A phenylalanine closes the chain of this target, a C-type lectin domain-containing protein from Neognathae birds. It sits on a strand, in a site that also includes a long, largely nonpolar helical face and a loop rich in glycine and proline. The binder is a two-helix minibinder of 63 residues.

Target: MLSYSSYILIGLAALSVTCHAASNYPGIFGVPGIPGGDGPRGPPDFLAAQLYNAVANLQHQLLQVEAVLALNGKIRKVGDKIFASNGKKADFASALRTCEEFGGTLATPKNVEENKAIMDIVKQYNQYAFLGIREGEIPGQFKYINSMPLTYSNWRQHQPDGKGREKCVEMFTDGTWNDRKCNVYRLTICEF

Starting binder: QHKFFKKLLEKLEKKQKKFEKKFIKFIKGNKKNKKKGGFFSFIYAQLMSKLKKKIRALRFILS

Folding the sequences together gives this model.
């Protein structure tokens, strides 16, 4: 079993490797200067090499940070989306406001893979969570917070059944969805 | 655990600032080479987008 100290050591080792890897960058400058070409290769080539090294180092460090966060159960990544929770419960409006204040929005599964990633967080905290989905003006018709129609759903059998009274949507621990009143308290999960 | 991720956040924010400075210095020193500037501007935008997401997520996790 990997200990807490093991995750820290993996993260530190990964950071130390980036300094060594930065010395090798043969491909980023397009066609290298043509042998026998006129004029000296001046300071601009040196600045490009420095920036290339910085780019390579940052890319490596970002992958390492992602691994550390994922191994510690702090994030779930699906493509370019990152799902995370701060472990706190809130009503829908407060949860949405919190996600937006931190530069994200409420977790909103757009496919099976995203639904599973969010479900894993719900299971991890053993707490139902609000999704970025609301009932529109027509009872029974649900849409994303940005008012676009749903393109994916995972309703629990016989759901939604609130008949306009339960305008928010929660995810259960099995990843299925239920409509719910927006003023109850649920786990806050954001996407970034 | 919480203190570890706070230190990680601080390191990422410092990395963001250092990288921004290097990019600005490169753009200023390379005004004549538009193709190199355009390539690195694209890479910069992609990396900064990814870095910002991690910073935002980590700030939220710690809130």

All structures and outcomes here come from computational prediction, with no experimental check. Each step alters the baseline, the best binder so far, and replacements always refer to binder residues.

## Step 1: I43V+I61P

In the second helix, I43 rests on target V55, and I61 on target K74 and A84. Think of I43V+I61P as neutral for predicted binding; the baseline stays. The pose shifts, leaving V43 grazing target V31 and P32, while P61 keeps the isoleucine's partners. Proline may be tolerated because so little helix follows it.

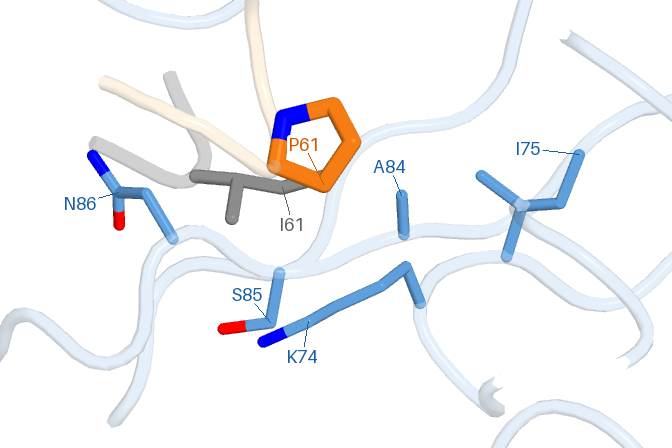
I61P near target K74, A84 and N86, with the old side chain gray, the new one orange and target residues blue. Here and below, any dashes link polar atoms that lie close in one sampled model; a bond that most other predictions lack is treated as absent in the text.

## Step 2: F5M+A57E

F5, in the first helix, touches target L69, N72 and K74; A57, in the second, touches the terminal F192. Against the target, the F5M+A57E form is predicted to perform on a par with the baseline, which stands. In a shifted pose, M5 finds target V65 and V68, and E57 still meets F192. Flexible methionine seems an adequate nonpolar substitute.

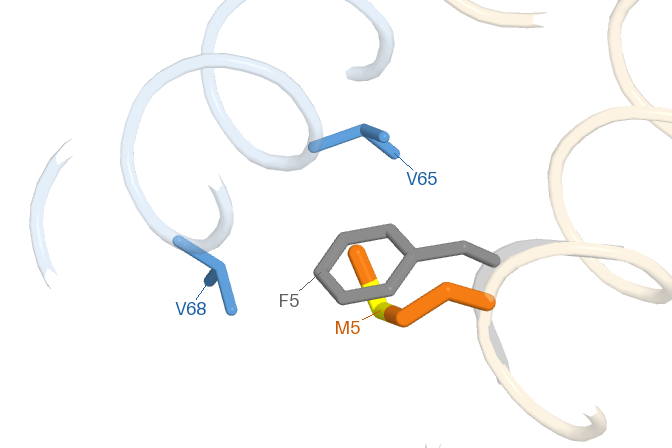
F5M beside target V65 and V68, with the old binder laid onto the new pose.

## Step 3: I43V+R59P

I43 contacts target V55, and R59, late in the second helix, lies against target F102. The I43V+R59P variant is predicted to be a far weaker binder and is dropped. The binder moves, and V43 has no stable partner, although P59 still reaches F102. Since I43V was tolerated in step 1, suspicion falls on proline, which may distort the helix just before binder F60.

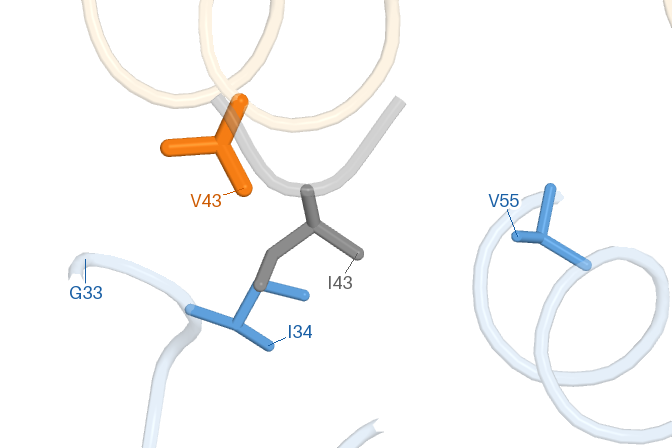
I43V with target G33, I34 and V55.

## Step 4: F39Y+L47V

In the second helix, F39 has no lasting contact, while L47 touches target V55 and Q59. Relative to the baseline, F39Y+L47V seems in the model to favor complex formation, and both replacements carry forward. The pose adjusts: Y39 hydrogen-bonds to the backbone of target P26 and lies against V31 and I34, while V47 meets target F29, V55 and L58. Binder F40, F42 and I43 also engage the target's loop. The new hydroxyl and the smaller valine may both help seat the helix there.

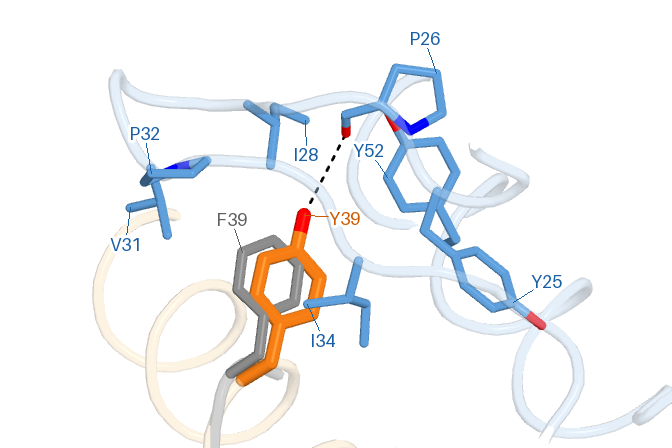
F39Y among target Y25, P26, V31, I34 and Y52.

## Step 5: F19R+I43M

F19, in the first helix, covers target L51, A54, V55 and L58; I43 now touches target I28 and V55. Think of F19R+I43M as a large predicted downgrade, so it is discarded. The binder shifts, R19 retains only A54, and M43 finds no firm contact. A charge probably suits this greasy patch poorly, though the methionine may share the blame.

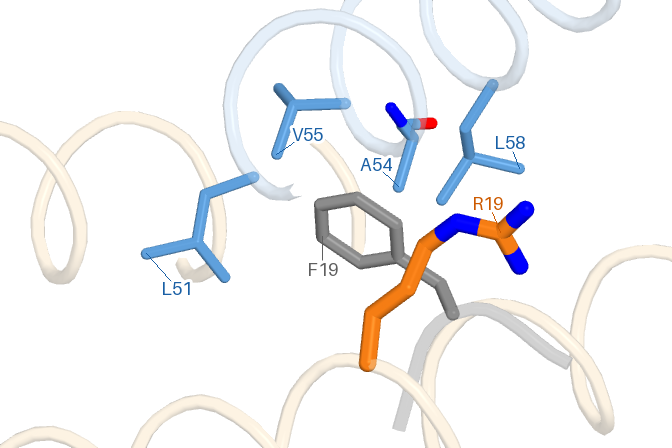
F19R facing target L51, A54, V55 and L58.

## Step 6: K36M+R59Y

K36, early in the second helix, touches target I34, hydrogen-bonds to the G36 backbone and forms a salt bridge with D45. R59 rests on target F102. The K36M+R59Y form performs about as well as the baseline in the prediction and is not adopted. Despite a changed pose, M36 keeps I34 and Y59 keeps F102, suggesting that neither positive charge is essential.

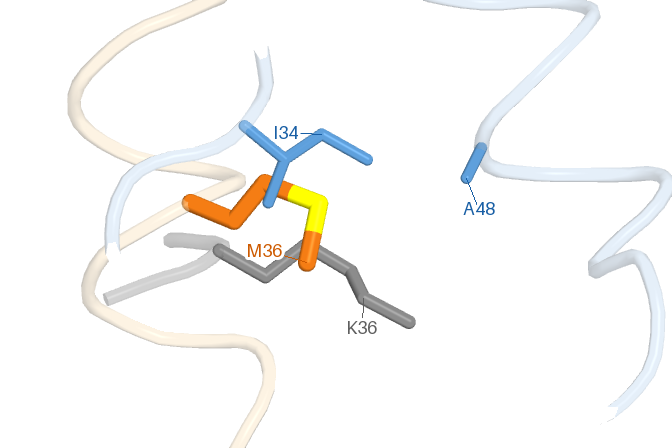
K36M near target I34 and A48, with the old binder laid onto the new pose.

## Step 7: K50Y+F60G

K50, midway along the second helix, touches target F29. F60 fills a pocket lined by target A84, S85, N86, T98, F102, T188, C190 and F192. The K50Y+F60G variant is expected to bind far more weakly, and the baseline holds. G60 only brushes F102, and in the altered pose Y50 meets target Y4 and I8. Glycine empties the pocket and tends to loosen helices, making it the likelier cause.

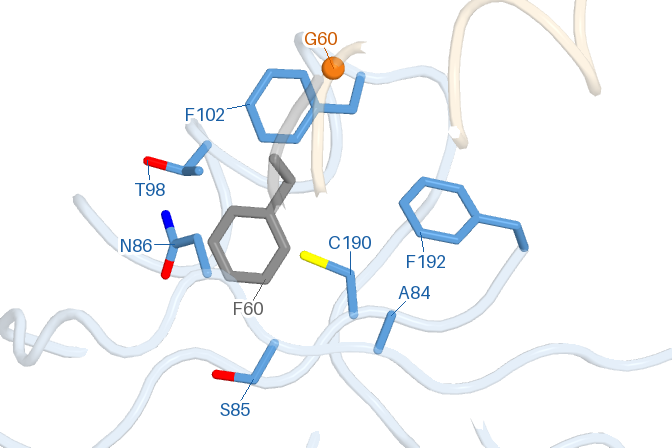
F60G at the pocket formed by target A84, N86, F102, C190 and F192.

## Step 8: Q46F+K54L

In the second helix, Q46 touches target F29, while K54 lies on target I82 and pairs with the charge of E66. Q46F+K54L seems to leave modelled complex formation about unchanged and is set aside. F46 skims target Q59, and L54 contacts target L62, V65, E66 and I82. Added nonpolar packing may offset the lost salt bridge.

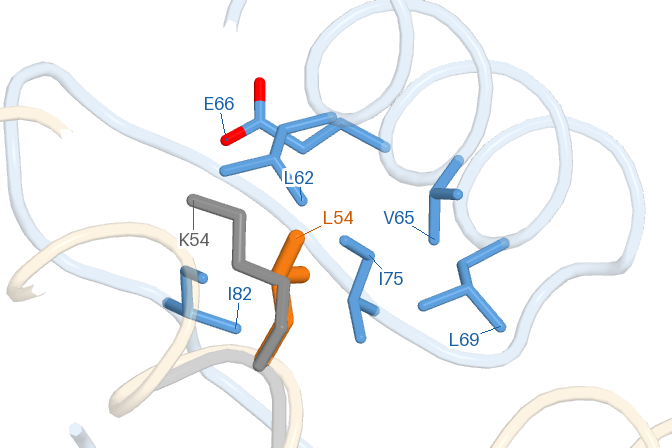
K54L among target L62, V65, E66 and I82.

## Step 9: L12R+R56L

L12, in the first helix, sits on target V65; R56, in the second, lies against target G103 and F192. Think of L12R+R56L as a severe downgrade to predicted binding, and it goes no further. The model cannot place this binder with confidence, so there are no contacts to interpret. Arginine beside nonpolar V65 is a plausible problem, but so is losing R56.

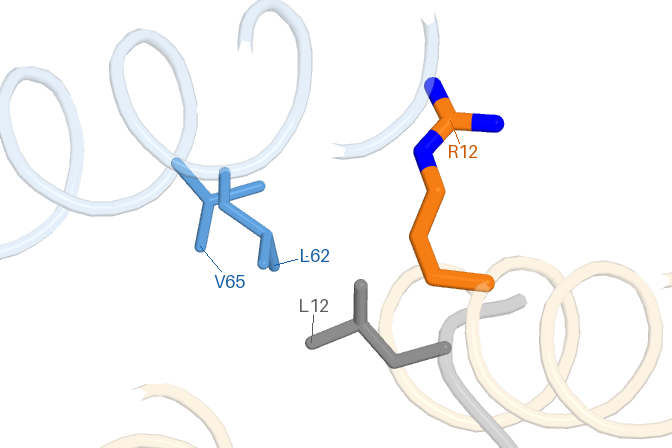
L12R near target L62 and V65, with the variant laid onto the earlier design's pose.

## Step 10: F19L+Q46K

F19 spans the target helix from L51 to L58, and Q46 touches target F29. The F19L+Q46K form is computed to perform worse than the baseline, which remains. As the pose shifts, L19 keeps target A54, V55 and L58 but loses L51, and K46 has no settled partner. Leucine may be too small for the patch, although the two effects are not separated.

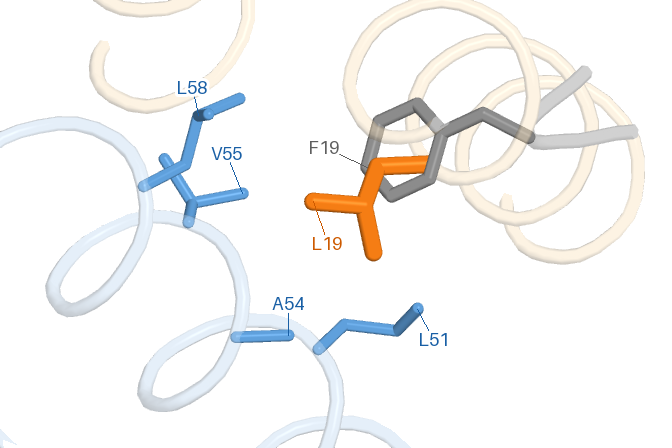
F19L opposite target L51, A54, V55 and L58.

## Step 11: F40L+F42L

In the second helix, F40 contacts target Y25, A48, L51 and Y52, and F42 contacts target V31. The F40L+F42L variant is much like the baseline in predicted binding and is not kept. L40 retains all but Y25, while L42 loses steady contact. Neither ring appears essential.

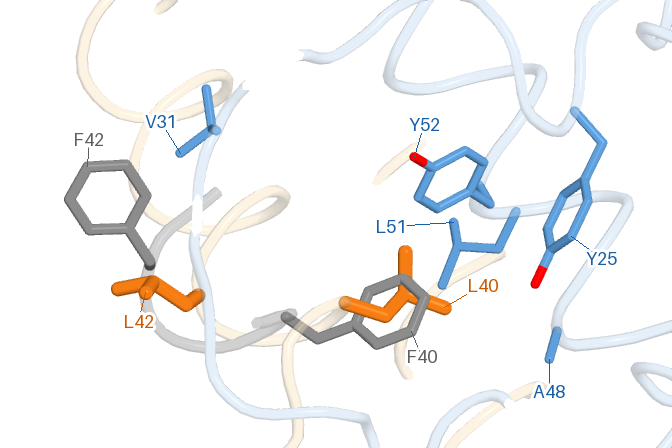
F40L+F42L with target Y25, V31, A48, L51 and Y52.

## Step 12: F42D+F60Y

F42 touches target V31, and F60 occupies the pocket beside target F192. Relative to the baseline, F42D+F60Y strongly disfavors the modelled complex and is rejected. D42 makes no stable contact. Y60 stays in the pocket and hydrogen-bonds to target N86 and the T188 backbone, yet binder Y39 and F40 lose contacts with the target's loop. Aspartate near that nonpolar loop may be costly, as may burying a hydroxyl; new hydrogen bonds do not guarantee a gain.

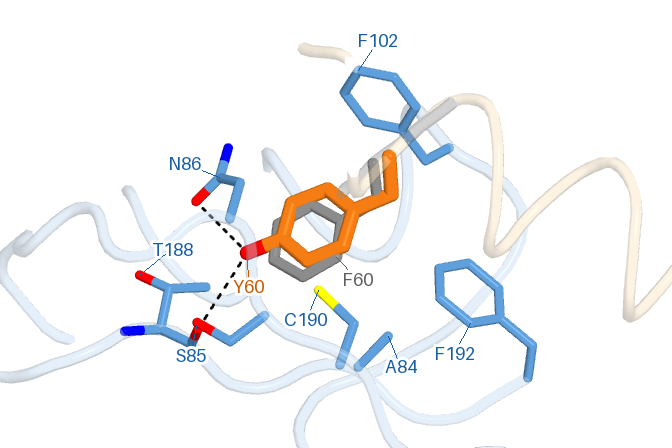
F60Y among target N86, F102, T188 and F192.

## Step 13: K22I+Q46K

K22, in the first helix, makes only glancing contact with target L51 and A54, and Q46 touches target F29. Think of K22I+Q46K as a predicted upgrade; both enter the baseline. I22 settles against target Q50, L51 and A54, K46 keeps F29, and binder Y39 gains target Y25 and Y52. Isoleucine plausibly extends the nonpolar face beside binder F19. It is the likelier contributor, since Q46K also appeared in the unfavorable step 10, but neither is tested alone.

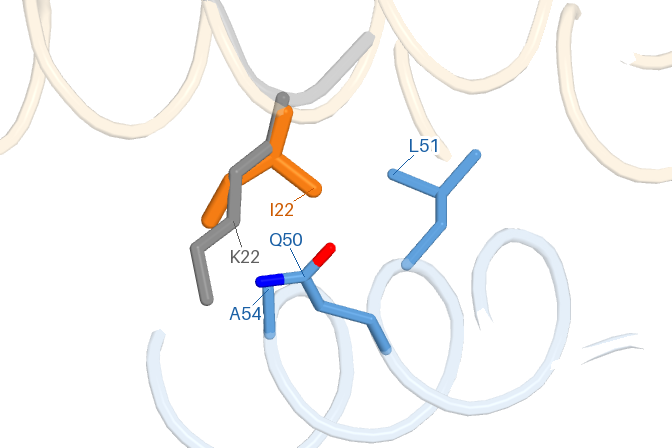
K22I beside target Q50, L51 and A54.

## Step 14: F26V+Y39F

F26, in the first helix, covers target L47, A48 and L51. Y39 touches target Y25, V31, I34 and Y52 and bonds to the P26 backbone. The F26V+Y39F form is predicted to perform worse, so the baseline stays. V26 loses A48, and F39 merely grazes Y52. The hydroxyl may help hold the ring against the loop, though the smaller residue at 26 could also explain the decline.

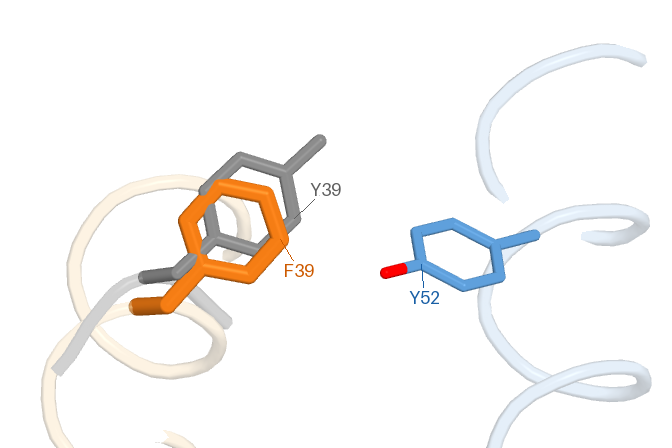
Y39F near target Y52, with the old binder laid onto the new pose.

## Step 15: K36Q+F60L

K36 touches target I34 and pairs with D45, while F60 fills its pocket. The K36Q+F60L variant is about equal to the baseline in expected binding and is not adopted. Q36 keeps I34 without the salt bridge, and L60 keeps the pocket contacts except target T98 and T188. Nonpolar bulk apparently matters more here than aromaticity.

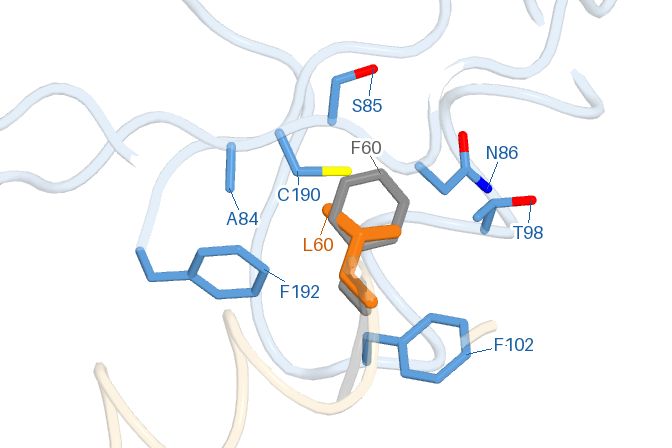
F60L among target A84, N86, T98, F102 and F192.

## What the target favors

The best design carries K22I+F39Y+Q46K+L47V. It is predicted to bind far better than the starting binder, with a confidently modelled interface.

Final binder: QHKFFKKLLEKLEKKQKKFEKIFIKFIKGNKKNKKKGGYFSFIYAKVMSKLKKKIRALRFILS

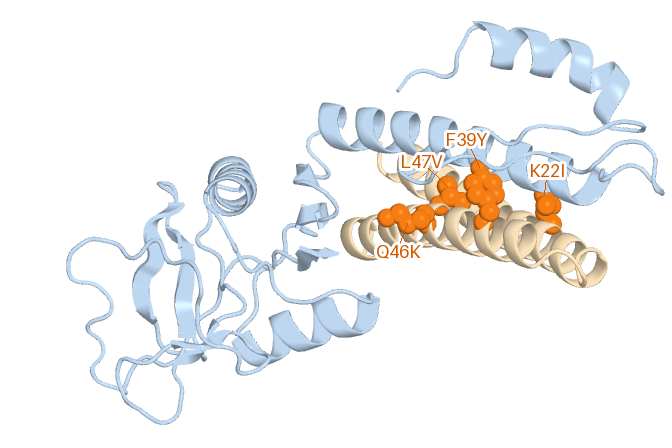
The final complex, with the target pale blue, the binder pale orange and side chains that differ from the start as orange spheres.

The predictions favor a nonpolar stripe along the target helix, formed by binder L12, F19, I22 and F26. Against the target's loop, they favor binder Y39 supported by I43 and V47, with phenylalanine or leucine at 40. The pocket beside target F192 takes phenylalanine or leucine at binder position 60, with R56 alongside. The salt bridges from binder K36 and K54 appear replaceable.

The predictions argue against charge at binder positions 12, 19 and 42, smaller side chains at 19 and 26, phenylalanine at 39, proline at 59, and glycine or tyrosine at 60. Because every replacement comes in a pair, each of these cautions remains an inference.